# Side-chain substitutions in a minibinder against a pentatricopeptide repeat protein

Target, a pentatricopeptide repeat-containing protein from a flowering plant (possibly a single domain): MDYHLNKGDMKSVVYCVDRGMKKGKSHARIWLPPPNVVKSIMQYFEDKKDVNGAEKFIEVLKTVQPELPTEVFEALIRTYAASGKTSPGMRLRLKMENATVNEATEKLLDQVCAE

Starting binder, 73 residues: SNSYEELLRLSRELRRRVRRKGVSGVMANYVTLAIMITAAAVAKYKKGEPDEDFYEMVEYAKELIRFLLRELN

Modelled complex:
């Protein structure tokens, strides 16, 4: 199964959502996962200490959502910390995502950002 | 219980359809999302009593898979 996707056509995704909304049905829900679903999936990857899965999920999320909530990045950072893996560019990444993480997550960043 | 069993049935059908037809582009992103949500729901189910988040995941996953099966006709 080929999950290594080129960047999707965001205009096509937007068009599908717009078409569903014009019919007055709840089709927009299919394109935008509810926040609690997103949170639960991030928790699933955190529980597994699966950084690669979490990163893939975030990649997929970005093709269907323009902005991700800060809690997604907090869970990602906890997943890196729990797995012992590092991402040295994480502070820059958070800045680029306009994500201001909570104090508990901030304390993990020295570990996660280590080279 | 019925809703969880329906999710499992739909997930098997989606997997069969994707194997046969393949997917790419935006469709592959939605298939990946459906697979990940289903895996998370199964994990919550196996851990014990389902909670509100479990039922929300099951309902969303079912809706997404039904959409995908229609598109992969």

The site was largely hydrophobic. Helix 2 of the binder lay against the target's helical residues V37, I41, Y44, F45, K56, F57, V60, T63 and V64, and binder K47 formed a salt bridge with target D47. Binder helix 3 covered the target's V37 and S40 and the stretch from I30 to P34, most of which was loop.

All structures and binding effects described here were computed, and none was measured. Each design was built on, and compared with, the best one so far, called the working design.

## 1. A40F and Y60Q

With A40F and Y60Q, the binder was predicted to bind far more weakly. Binder A40, in helix 2, had rested against target I41 and Y44. Binder Y60, in helix 3, had hydrogen-bonded to the backbone of target I30 and lain against I30, P33, P34 and V37. No reliable pose emerged for the variant. Phenylalanine may have crowded a tight spot, or glutamine may have given up useful aromatic surface, but the two effects could not be separated. The starting binder remained the working design.

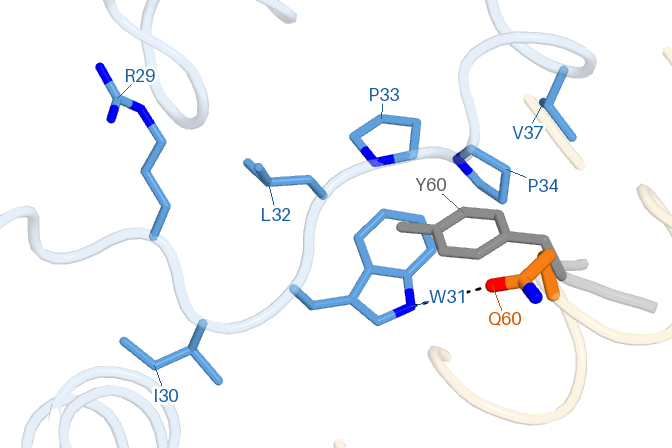
Y60Q near target I30, W31, P33, P34 and V37, with the old side chain in gray, the new one in orange and target residues in blue. Here and below, any dashes link polar atoms that lie close in one sampled model; the text counts only contacts that most of the models share.

## 2. V26I and L33I

The helix 2 substitutions V26I and L33I were predicted to strengthen binding. Binder V26 had grazed target G8 and D9, whereas I26, in a shifted pose, lightly touched target T63. Binder L33 had packed against target F57, while I33 met V60 and V64 instead. Binder Y30 also gained a hydrogen bond to the backbone of target W31, and binder E56 lost contact with target P34.

Isoleucine branches closer to the backbone than leucine does, which may have suited the valine surface, although neither substitution could be credited alone. Both were carried forward in the new working design.

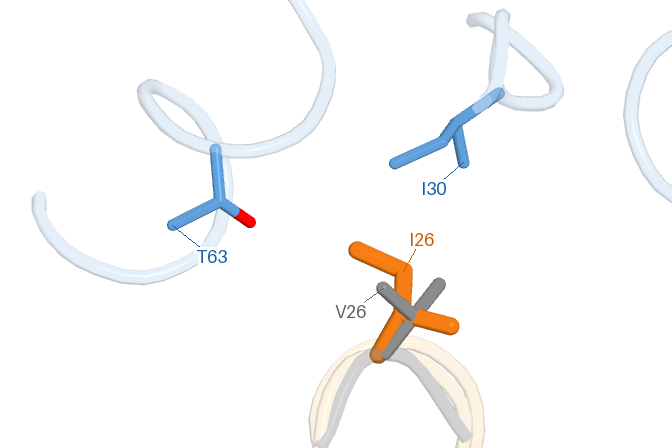
V26I, shown with target I30 and T63.

## 3. N29G and R70S

Combining N29G with R70S gave a design that ranked worse. In helix 2, binder N29 had lain against target V60 and hydrogen-bonded to T63. Glycine only brushed V60, and in the altered pose binder A40 lost target I41. Position 70, in helix 3, had no lasting target contact as either arginine or serine. Loss of the asparagine was thus the likelier cause, though it was not tested separately. Neither substitution was kept.

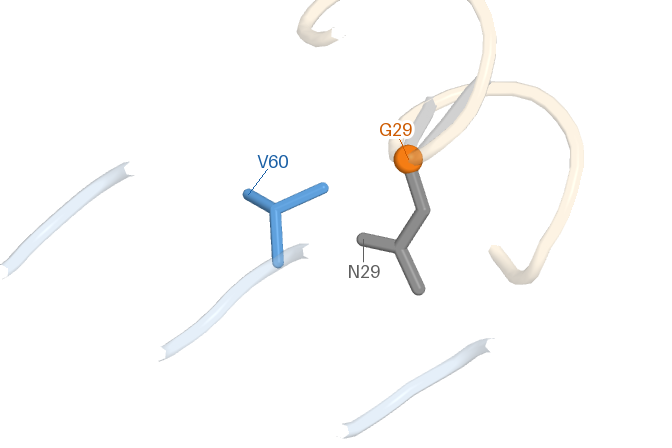
N29G beside target V60.

## 4. A39G

On its own, A39G was expected to hurt binding. The methyl group of binder A39, in helix 2, had sat against target Y44, which glycine hardly reached. Binder I33 also lost contact with target V64. Glycine offers less nonpolar surface and favors helices less than alanine does, and either property could have mattered. Alanine stayed.

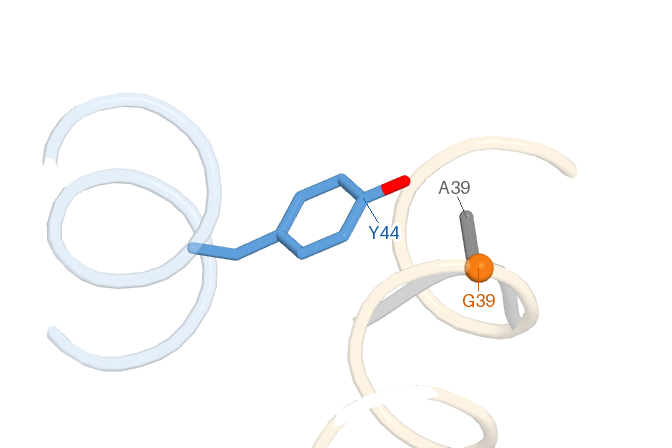
A39G next to target Y44.

## 5. I26V and A40I

Restoring valine with I26V while adding A40I was predicted to weaken binding greatly. Binder V26 lost the light touch on target T63. Binder I40 still met target I41 and Y44 and also reached F45, but the pose moved. Binder N29 lost target V60, binder I37 lost target V37, and the hydrogen bond to the target's W31 backbone passed from binder Y30 to Y60.

The bulkier residue at 40 may have gained a local contact by displacing the rest of the helix, although the reversion could have contributed. The pair was discarded.

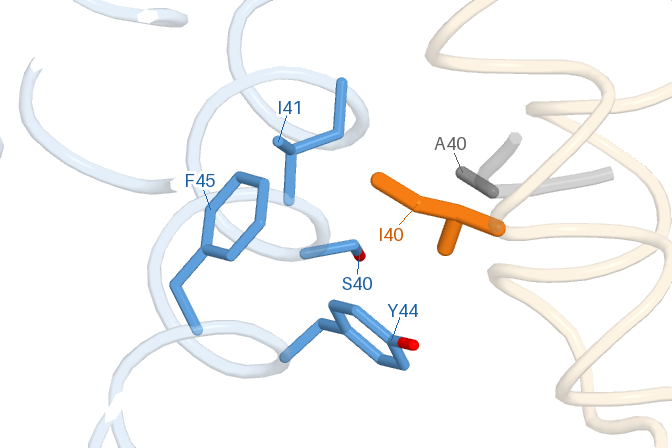
A40I among target S40, I41, Y44 and F45.

## 6. M27L

The M27L design ranked about the same as the working design. Binder M27, in helix 2, had touched target M21, while leucine found no consistent partner in the shifted pose. That contact apparently contributed little. With no gain from leucine, methionine was retained.

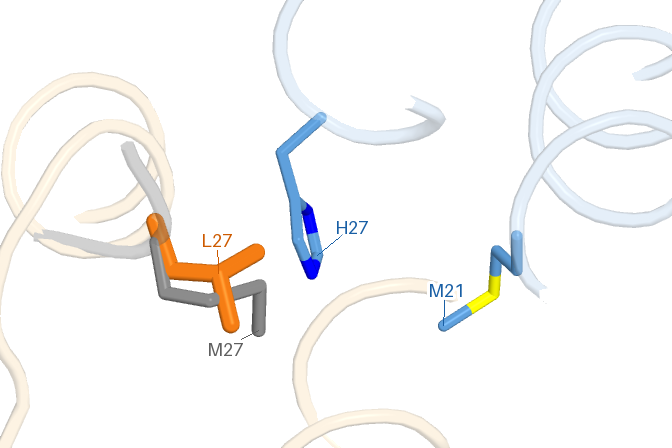
M27L, shown with target M21 and H27.

## 7. A43Q

The binder carrying A43Q was predicted to bind more weakly. Both alanine and glutamine at this helix 2 position lay against target Y44, but with glutamine the pose changed and binder A40 lost target I41. The longer, polar side chain gained no hydrogen bond and may have kept the helix from settling closely. It was not adopted.

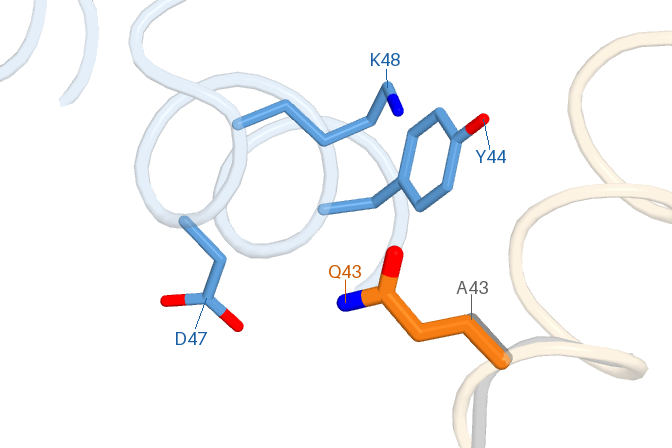
A43Q near target Y44, D47 and K48.

## 8. E56D

Shortening an acidic residue in helix 3, E56D, left predicted binding essentially unchanged. Binder E56 had lain against target V37, whereas D56 hydrogen-bonded to target N36. In the adjusted pose binder D53 also bonded to N36 and binder Y60 reached target L32, while binder I33 lost target V64.

Gains and losses may have cancelled. Hydrogen bonds at an exposed edge often add little, because they replace bonds to water. The working design kept E56.

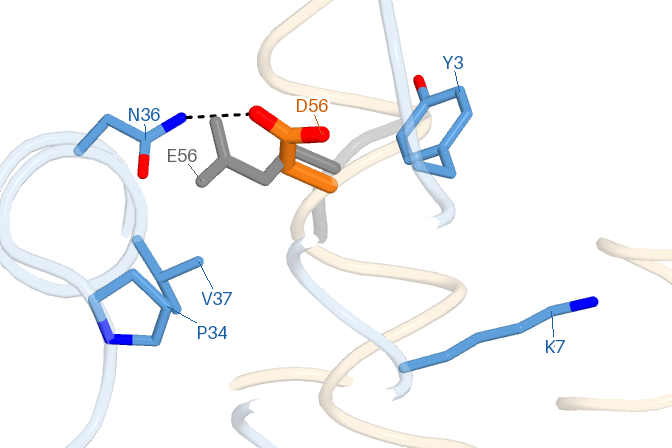
E56D with target P34, N36 and V37.

## 9. Y30F and A39G

Together, Y30F and A39G ranked far worse. Binder F30, in helix 2, kept the tyrosine's packing against target W31 and V64, but had no hydroxyl to bond with the W31 backbone. Binder G39 again scarcely touched target Y44, and the pose shifted.

Because A39G alone had cost less in design 4, removing the hydroxyl probably added to the penalty, at least alongside that glycine. Both substitutions were dropped.

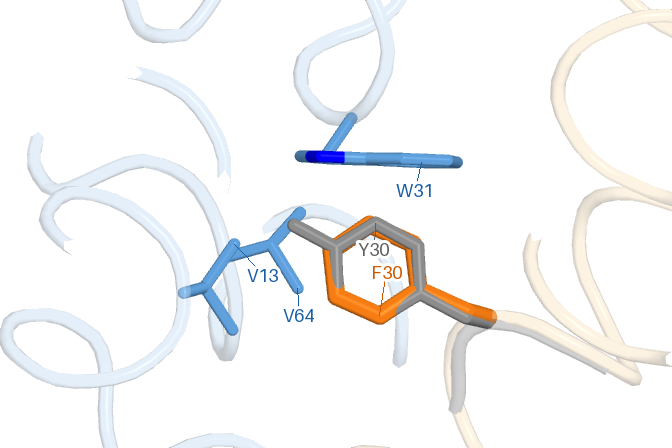
Y30F, shown with target V13, W31 and V64.

## 10. Y30V and L64V

Two changes to valine, Y30V and L64V, were expected to hurt binding badly. Binder V30 still touched target W31 but lost the backbone hydrogen bond and the contact with target V64. In helix 3, binder L64 had packed against target W31, and its replacement met target I30 instead. Binder T32, I33 and M57 each lost a contact as well.

Shrinking two neighbors of the target's tryptophan plausibly left it poorly covered, though the share of each was unknown. The working design stood.

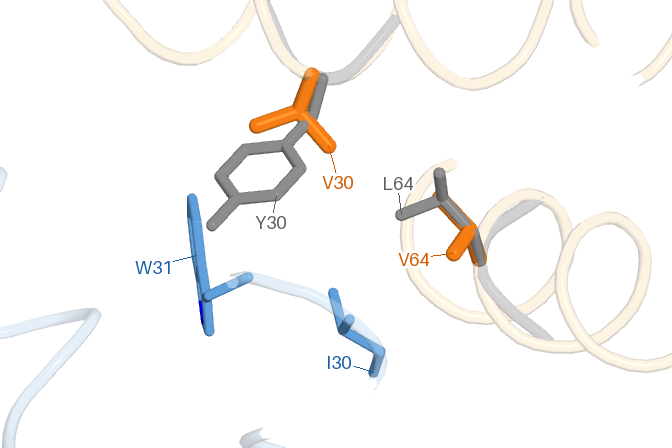
Y30V and L64V beside target I30 and W31.

## 11. M36N

A much weaker interaction was predicted for M36N. From the middle of helix 2, binder M36 had reached target F45, K56 and F57. Asparagine retained only F45, and the pose moved. Methionine's long, flexible, nonpolar side chain probably fitted among the aromatic rings and the lysine's hydrocarbon stem, where a short amide could not fill the space. Methionine was kept.

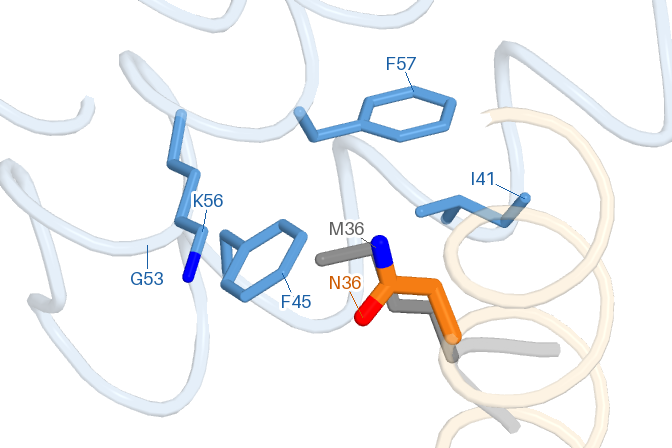
M36N among target I41, F45, G53, K56 and F57.

## 12. M36R

At the same position, M36R was also predicted to weaken binding severely. No pose could be assigned with confidence, so the arginine's contacts were unknown. Arginine had ample length, but would have brought a positive charge between the target's phenylalanines and beside its K56. Taken with design 11, this suggested that the pocket needed nonpolar character as well as reach. The substitution was rejected.

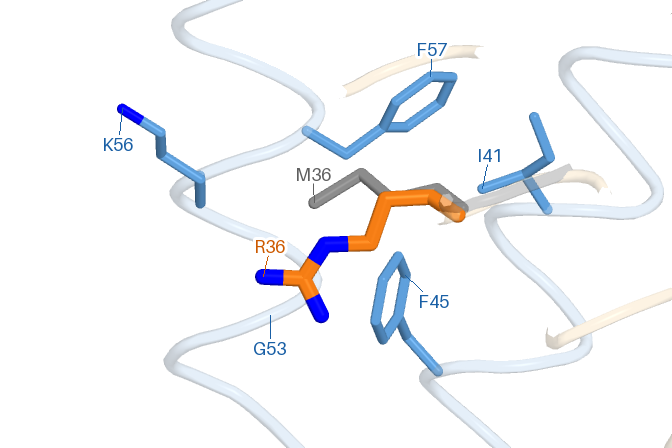
M36R, overlaid on the earlier pose, with target I41, F45, G53, K56 and F57.

## 13. Y30M

Replacing the tyrosine through Y30M produced a design that ranked worse. Binder M30 touched target W31 but neither bonded to its backbone nor reached target V64. As the pose shifted, binder Y60 gained target L32 and binder L64 gained target I30, while binder I33 lost target V64. A flexible nonpolar chain seemed an incomplete substitute for a ring bearing a hydroxyl, and Y30 remained.

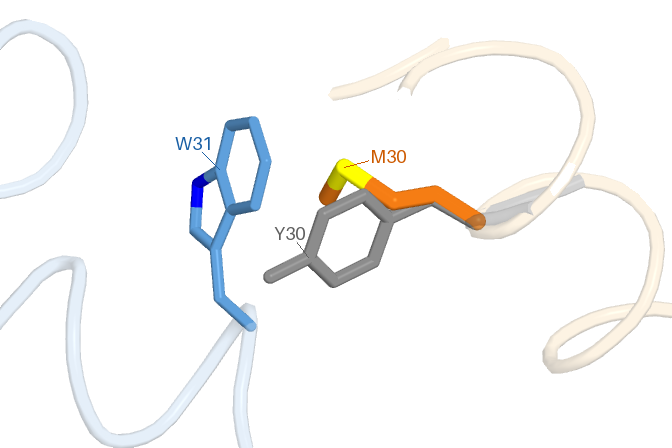
Y30M against target W31.

## 14. A43V and L64V

The design with A43V and L64V was predicted to bind much more weakly. Each valine kept its predecessor's partner, target Y44 for position 43 and target W31 for position 64. The pose changed, however. Binder A40 lost target I41 and binder I33 lost target V64, while binder Y60 gained a hydrogen bond to the target's W31 backbone.

The loss of I41 echoed design 7 and hinted again at crowding by a larger residue at 43, but L64V could also have been responsible. Neither was carried forward.

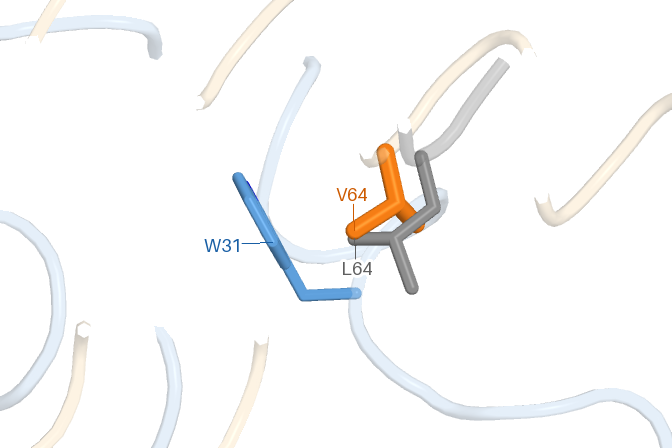
L64V next to target W31.

## 15. A40F and E56Y

Introducing two aromatic residues, A40F and E56Y, was expected to hurt greatly. Binder A40 had fitted against target I41 and Y44, and binder E56 against target V37, but the variant had no dependable pose. A40F had appeared in design 1 with the same result, making it the natural suspect, although it was never tried alone. The working design was unchanged.

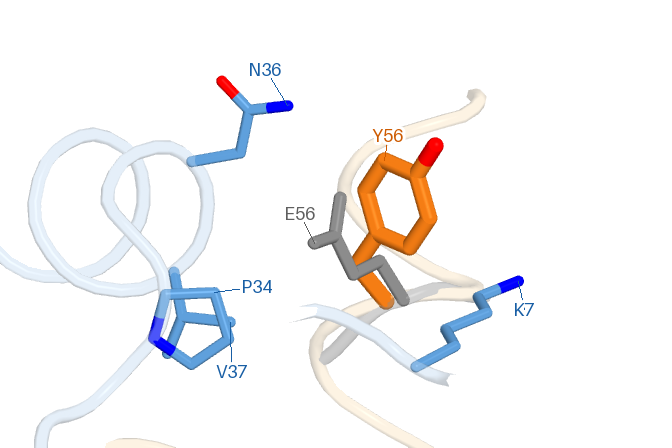
E56Y, overlaid on the earlier pose, with target K7, P34, N36 and V37.

## 16. I37T

With I37T in helix 2, the binder was predicted to bind more tightly. Binder I37 had packed against target V37 and I41, which the smaller threonine only grazed. In the new pose, binder Y60 hydrogen-bonded to the backbone of target W31 and reached target L32. Binder Y30 gave up its own bond to that backbone, and binder I33 lost target V64.

Less bulk at 37 may have let the binder settle better against the loop. The contacts did not fully explain the gain, since similar Y60 contacts had appeared in designs that did not improve. This became the working design.

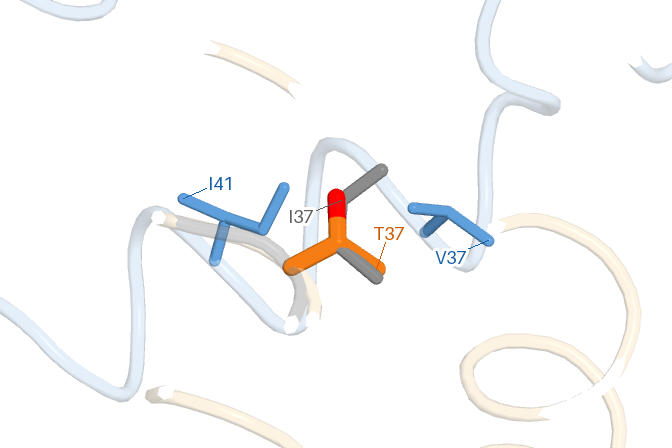
I37T beside target V37 and I41.

## 17. A40Y and L64E

The pair A40Y and L64E ranked far worse and yielded no trustworthy pose. Tyrosine placed a large ring where binder A40 had sat closely against target I41 and Y44. Glutamate placed a charge where binder L64 had covered target W31. Either could have disrupted the interface, and neither was kept.

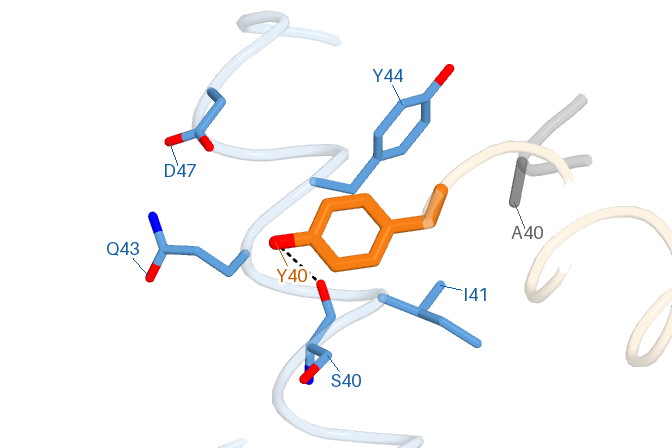
A40Y near target S40, I41, Q43, Y44 and D47.

## The best design and the target's preferences

Design 16, carrying V26I, L33I and I37T, was the best overall. It ranked far better than the starting binder, and its interface was predicted with confidence.

Final binder: SNSYEELLRLSRELRRRVRRKGVSGIMANYVTIAIMTTAAAVAKYKKGEPDEDFYEMVEYAKELIRFLLRELN

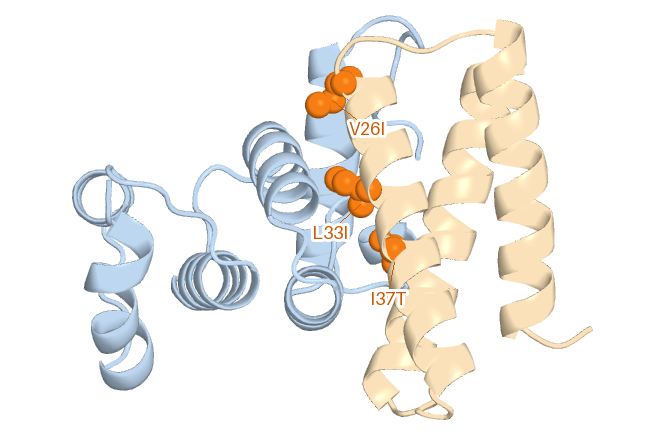
The final complex, with the target in pale blue, the binder in pale orange and side chains that differ from the start as orange spheres.

Along helix 2, the predictions favored a long, nonpolar residue at binder position 36, where methionine met target F45, K56 and F57. They favored alanine at 39, 40 and 43, facing target Y44, and threonine over isoleucine at 37. Isoleucines at 26 and 33, supported only as a pair, met target T63 and V60, alongside the hydrogen bond from binder N29 to T63. The salt bridge from binder K47 to target D47 was present in both the starting and final designs but was not tested.

Around the target's W31 loop, the favored design presented large side chains at binder Y30, Y60, L64 and F67. Tyrosine outranked every replacement tried at 30, even though Y60 supplied the final backbone hydrogen bond. The evidence for Y60 and L64 came only from paired substitutions, and F67 was never varied. Binder positions 27 and 56 tolerated conservative changes.

The predictions argued against polar or charged residues at binder position 36, glycine at 39 and extra bulk at 43. With less certainty, they also disfavored glycine at 29, smaller or charged residues at 64, and enlargement at 40, which ranked far worse in every pair that included it.